The starting design was a 117-residue nanobody, modelled against a DUF2794 domain-containing protein from Pseudomonadota. The binding verdicts below reflect the predicted quality of computed structures, and neither has been checked by experiment. Residues are numbered sequentially along each chain.

Target: MSESETPQSQQAGGVIAFPSPAKTPTVTFDRRELAELLNLYGRMVALGEWRDYAIDFLKDKAQFSVYRRSSEVPLYRFVKDPALAKRQGAYSVVAATGLVLKRGPDLSRVLRVVDKRLSVVS

Starting design: EVQLVESGGGLVQPGGSLRLSCVGSGRISDIDGNGWYRQAPGQEPEFLARILILDLTKYADSVKGRFTISRDLAKSTVYLQMDYLKPEDTAVYYCNAMRFEDGEEAWGQGTQVTVSS

The nanobody's CDR2 lay along a target helix, with Leu52, Ile53, Leu54 and Leu56 gathered around the target's Leu38, while Lys58 reached a neighboring strand. CDR1 made polar contacts with the target's Arg31, and Phe100 of CDR3 rested on the target's Leu34 and Phe57. Framework residues Pro45, Tyr94 and Trp107 met the target's Phe18, in a loop. Each design was compared with the best so far, the incumbent.

The first design changed Leu54 to Phe and Lys58 to Arg, which our model estimated would diminish binding. Leu54 had touched the target's Leu38 and Asn39. Lys58 had formed a salt bridge with the target's Asp52 and lain against its Tyr53, hydrogen bonding to that residue's backbone. The variant could not be placed reliably. Both replacements were bulkier, and either may have fitted poorly.

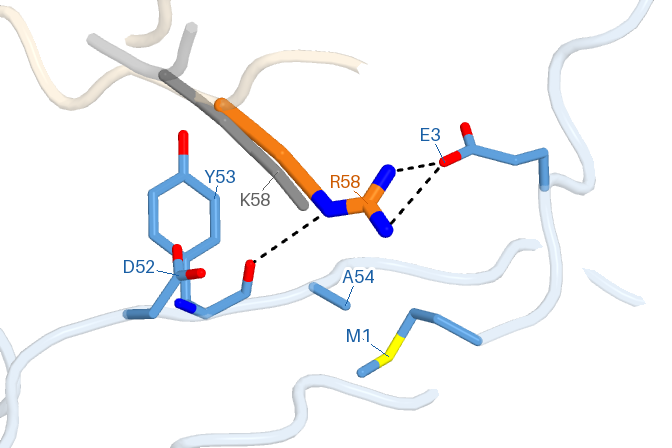
Lys58 to Arg near the target's Asp52 and Tyr53, with the old side chain gray, the new one orange and target residues blue. Dashes in these pictures mark polar contacts in a single prediction; the text counts only contacts that most of the models share.

A design with Ser29 to Gly and Leu56 to Lys should, by the prediction, come out behind the incumbent. Ser29 had made a backbone hydrogen bond to the target's Arg31, and Leu56 had sat among the target's Leu38, Tyr41 and Tyr53. The new pose was uncertain. Burying a charge in that hydrophobic patch could have been costly, though glycine may also have loosened CDR1.

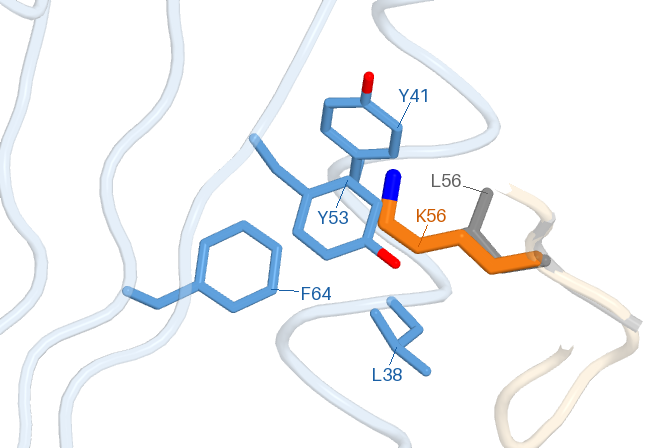
Leu56 to Lys, overlaid on the earlier pose, with the target's Leu38, Tyr41 and Tyr53.

Applied alone, Phe100 to Ile was predicted to be detrimental to binding. The ring had packed against the target's Leu34 and Phe57, with a backbone hydrogen bond to its Thr28. No dependable pose emerged. Isoleucine is also hydrophobic, so the ring's flat shape and reach probably mattered.

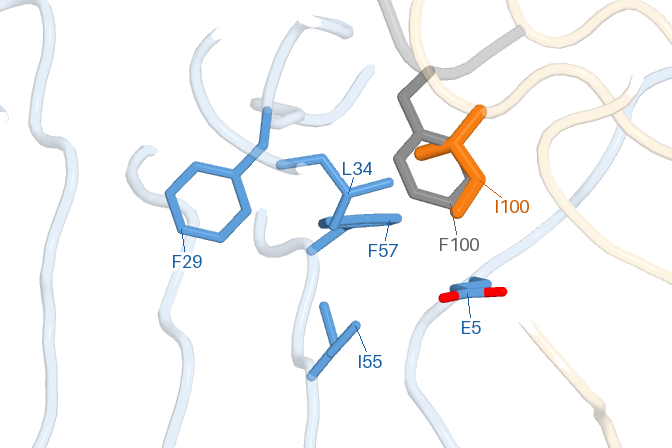
Phe100 to Ile beside the target's Phe29, Leu34 and Phe57.

Our model estimated that Ile53 to Ser with Gly103 to Glu weakened binding. Ile53 had nestled among the target's Arg31, Leu34, Ala35 and Leu38, whereas Gly103 had no lasting contact. The complex was poorly defined. A small, polar serine would cover little of that helix face, although the two effects could not be separated.

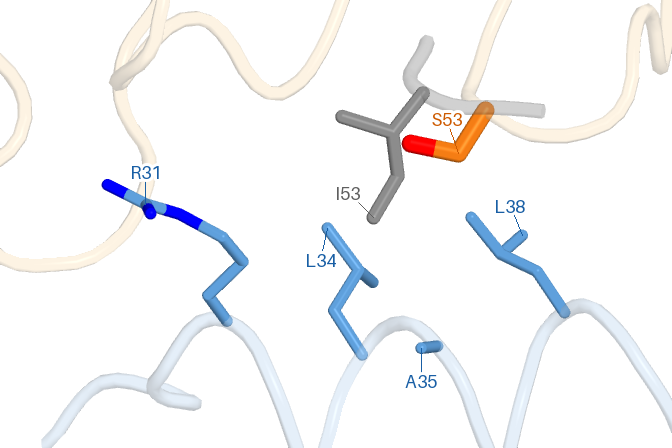
Ile53 to Ser by the target's Arg31, Leu34, Ala35 and Leu38.

Were Ser29 to Gln, Leu52 to Val, Ile53 to Leu and Leu56 to Ala tested together, they would be expected to trail the incumbent. The CDR2 changes shortened or reshaped side chains that had all touched the target's Leu38, and the binding position became unclear. Hydrophobic character alone may not have preserved the fit.

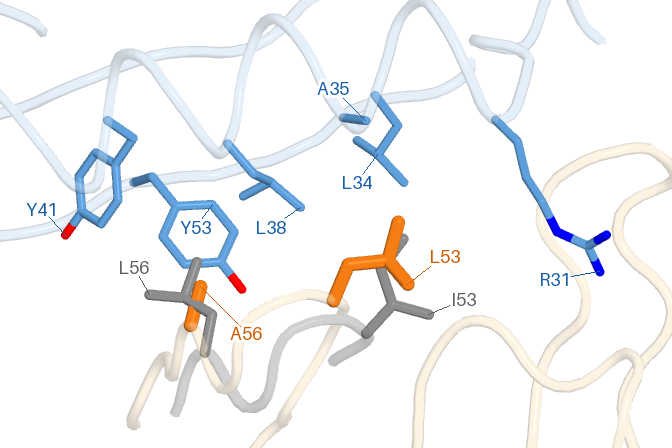
Ile53 to Leu and Leu56 to Ala around the target's Leu34, Leu38 and Tyr41.

In this binder, Asp32 to Trp was predicted to be harmful to binding. It replaced the carboxylate that had paired with the target's Arg31 with a large neutral ring, and the model found no convincing arrangement. The lost salt bridge, the added bulk or both were likely responsible.

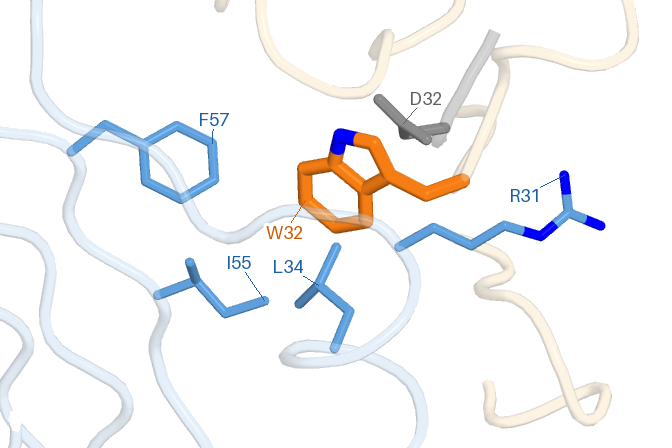
Asp32 to Trp near the target's Arg31 and Leu34.

For Ile53 to Gln with Phe100 to Met, our model estimated reduced binding. Both original residues had leaned on the target's Leu34, and the variant's placement was doubtful. Glutamine brought a polar amide to a largely nonpolar surface, while methionine traded a rigid ring for a flexible chain. Either could have hurt.

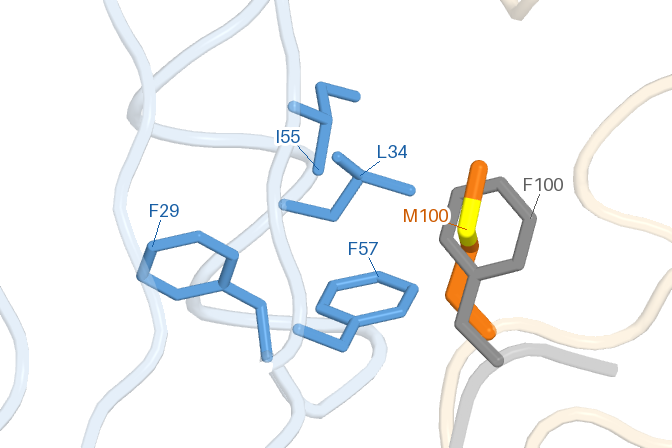
Phe100 to Met beside the target's Leu34, Ile55 and Phe57.

Tested alone, Ile53 to Trp would be expected to fall behind the incumbent. It gave no trustworthy pose. With smaller, polar and differently branched replacements also in losing designs, the spot between the target's Arg31 and Leu38 seemed to suit isoleucine's particular shape.

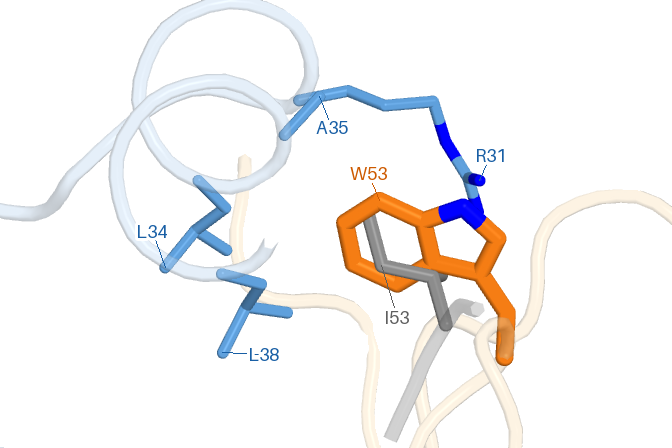
Ile53 to Trp against the target's Arg31, Leu34, Ala35 and Leu38.

Applied to the binder's CDR2, Arg50 to Val was predicted to be beneficial for binding, and it gave a new incumbent. Arg50 had held no consistent contact, and Val50 only grazed the target's Tyr53. The pose shifted, losing Asp30's backbone hydrogen bond to the target's Arg31 and Trp107's packing on the target's Phe18. The contacts did not explain the gain.

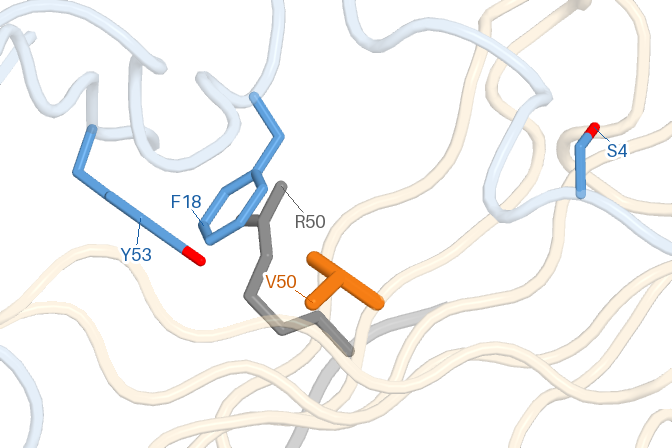
Arg50 to Val near the target's Phe18 and Tyr53.

On this Val50 background, our model estimated that Met98 to Tyr sharply diminished binding. Met98 had rested on the target's Pro21, but the variant had no reliable position. A rigid aromatic ring may have been hard to accommodate in this part of CDR3.

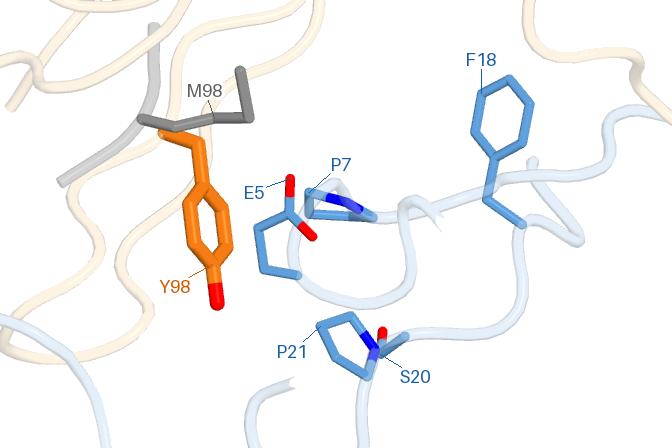
Met98 to Tyr by the target's Phe18, Ser20 and Pro21.

A design combining Asp30 to Val, Leu52 to Glu, Phe100 to Leu and Glu105 to Arg should, as modelled, finish far behind the incumbent. Asp30 had just brushed the target's Arg31, and Glu105 had touched its Pro21. The new complex was uncertain. Plausible causes included the loss of the Phe100 ring and the charge introduced where Leu52 had met the target's Leu38 and Tyr53.

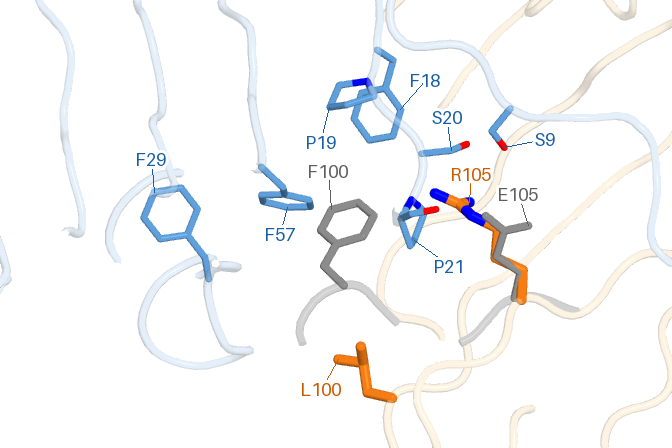
Phe100 to Leu and Glu105 to Arg, overlaid on the earlier pose, with the target's Phe18, Pro21 and Phe57.

Together, Ser29 to Ala, Asp30 to Ser, Lys58 to Tyr and Phe100 to Tyr were predicted to be very detrimental to binding, and they left the pose undetermined. The CDR1 residues had only skimmed the target's Arg31, so the tyrosines were likelier causes. One removed the charge that paired with the target's Asp52, and the other added a hydroxyl near the target's nonpolar Leu34 and Phe57.

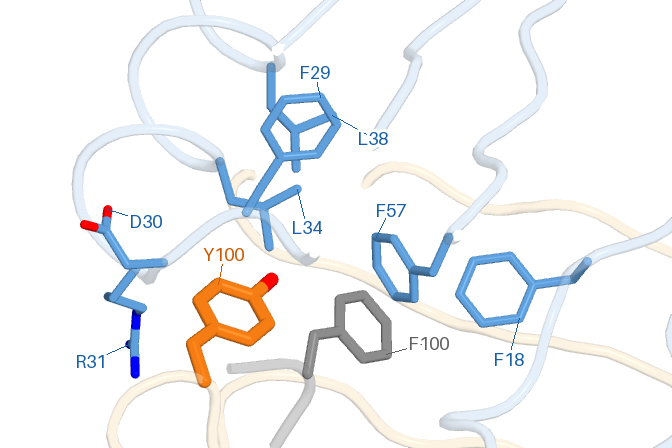
Phe100 to Tyr, overlaid on the earlier pose, with the target's Phe29, Leu34 and Phe57.

When Phe100 to Ile was repeated with Val50 present, our model estimated a large drop in binding. The ring had been touching the target's Pro21 as well as its Leu34 and Phe57, and again no credible pose remained without it. The preference for phenylalanine thus held in both backgrounds.

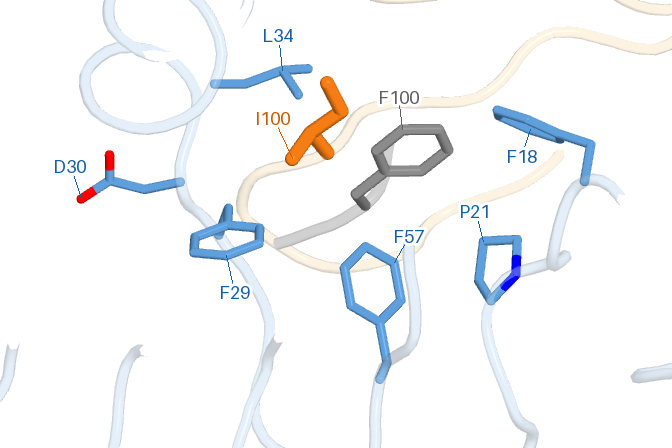
Phe100 to Ile, overlaid on the earlier pose, with the target's Pro21, Leu34 and Phe57.

If Asp102 to Glu were tested, it would be expected to come out ahead, so it joined Val50 in the incumbent. The change kept the negative charge and lengthened the side chain by one carbon. Neither residue contacted the target consistently, leaving the improvement unexplained.

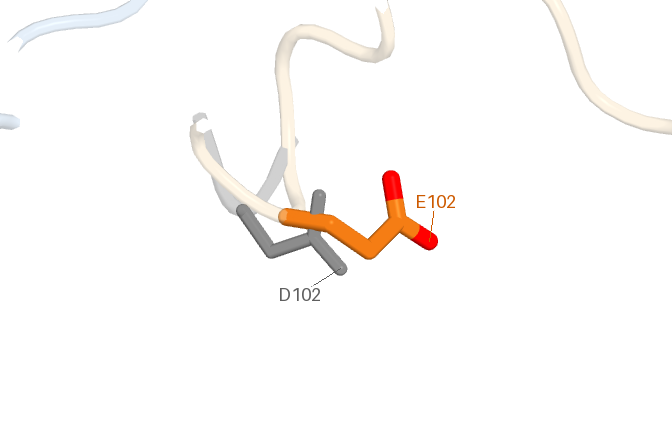
Asp102 to Glu, with no target residue close enough to be drawn.

Applied to that design, Asn96 to Tyr was predicted to be strongly unfavorable for binding. Asn96 had no persistent target contact to lose, yet the variant could not be positioned with confidence. A large ring at the base of CDR3 may have disturbed the loop.

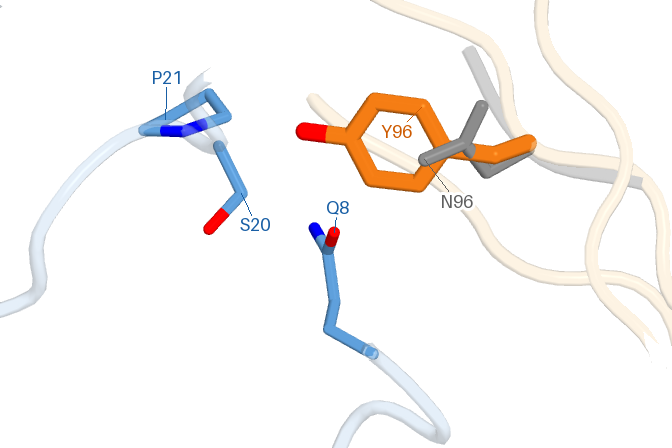
Asn96 to Tyr, overlaid on the earlier pose, with the target's Gln8, Ser20 and Pro21.

Our model estimated that Ile31 to Val with Leu56 to Phe boosted binding, and both were carried forward. Ile31 had made a backbone hydrogen bond to the target's Arg31, which Val31 merely grazed. Phe56 kept the target's Leu38 and Tyr41 as partners but exchanged Tyr53 for Gly42. As the pose moved, Thr57 gained a backbone hydrogen bond to the target's Tyr53, and Phe100 packed against the target's Thr28. Asp32 lost its packing on the target's Leu34, and Leu54 eased away from the helix. A ring plausibly suited the hydrophobic patch, but neither change was tried alone.

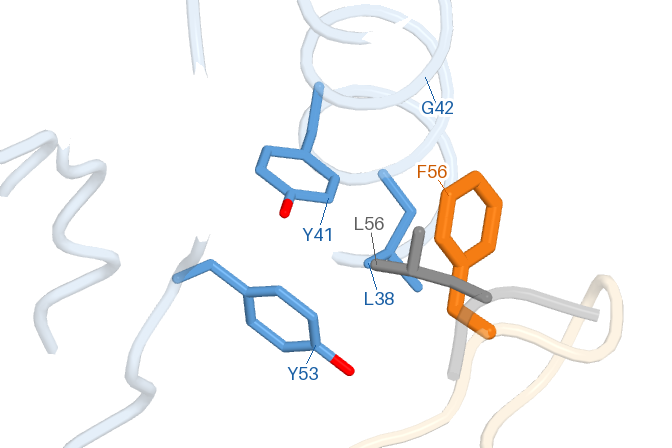
Leu56 to Phe among the target's Leu38, Tyr41, Gly42 and Tyr53.

Tested as a set, Leu54 to Phe, Phe56 to Arg, Met98 to Trp and Glu101 to Asn would be expected to land far behind the incumbent. No secure pose was found. Removing Glu101's charge from beside the target's Asp30 might have relieved repulsion. However, the set also repeated features of earlier losing designs: phenylalanine at binder position 54, a positive charge at 56 and an aromatic ring at 98.

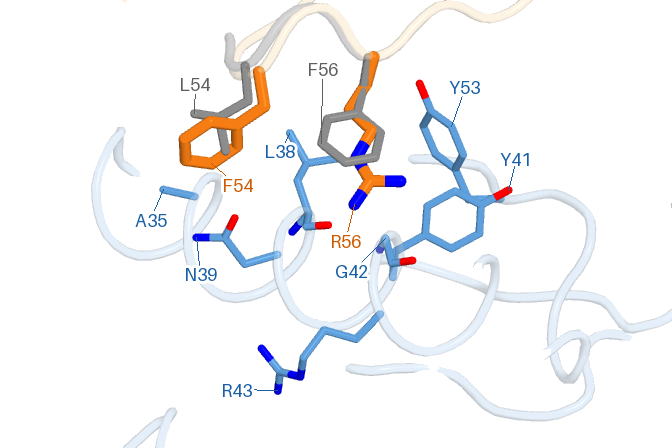
Phe56 to Arg and Leu54 to Phe, overlaid on the earlier pose, with the target's Leu38, Asn39 and Tyr41.

In combination, Ser29 to Asn, Val50 to Arg, Phe56 to Val and Met98 to Glu were predicted to be beneficial for binding, making this design the incumbent. Position 29 stayed clear of the target, and Glu98 gave up methionine's contact with the target's Pro21. Val50 had come to rest on the target's Phe18, whereas the restored Arg50 lightly touched its Tyr53. Val56 packed against the target's Leu38, Tyr41 and Tyr53, as leucine originally had. The pose shifted again, costing Thr57's hydrogen bond but returning Asp32 to the target's Leu34 and Leu54 to its Leu38 and Asn39. That recovered packing may have helped, though no single change could be credited.

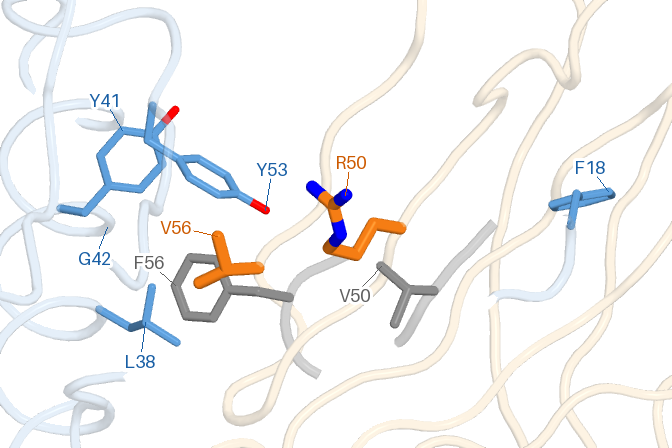
Phe56 to Val and Val50 to Arg with the target's Phe18, Leu38, Tyr41 and Tyr53.

This last design was the best overall, with a confidently modelled interface and predicted binding far better than at the start. It carried Ser29 to Asn, Ile31 to Val, Leu56 to Val, Met98 to Glu and Asp102 to Glu.

Final design: EVQLVESGGGLVQPGGSLRLSCVGSGRINDVDGNGWYRQAPGQEPEFLARILILDVTKYADSVKGRFTISRDLAKSTVYLQMDYLKPEDTAVYYCNAERFEEGEEAWGQGTQVTVSS

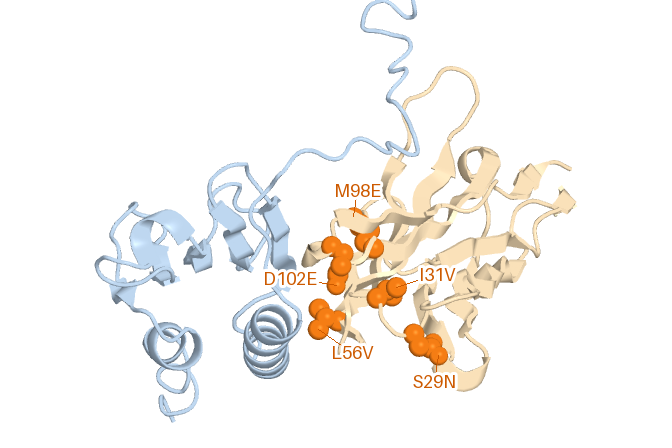
The final complex, with the target pale blue, the binder pale orange and side chains that differ from the start as orange spheres.

The predictions favored a hydrophobic CDR2 around the target's Leu38, with isoleucine at binder position 53 and leucines at 52 and 54. Position 56 accepted leucine, phenylalanine or valine against the target's Tyr41. They also favored Phe100 on the target's Leu34 and Phe57, Asp30 and Asp32 paired with the target's Arg31, and Lys58 paired with the target's Asp52. The framework's Tyr37, Pro45, Tyr94 and Trp107 covered the target's Phe18, although none was varied.

The clearest things to avoid, each supported by single changes, were replacing Phe100 with isoleucine, putting tryptophan at binder position 32 or 53, and putting tyrosine at 96 or 98. Charges at 52 or 56 and replacements for Leu54 or Lys58 also looked unfavorable, but only in combinations. Overall, the predictions favored keeping the close-fitting hydrophobic core and its flanking salt bridges while varying the residues around them.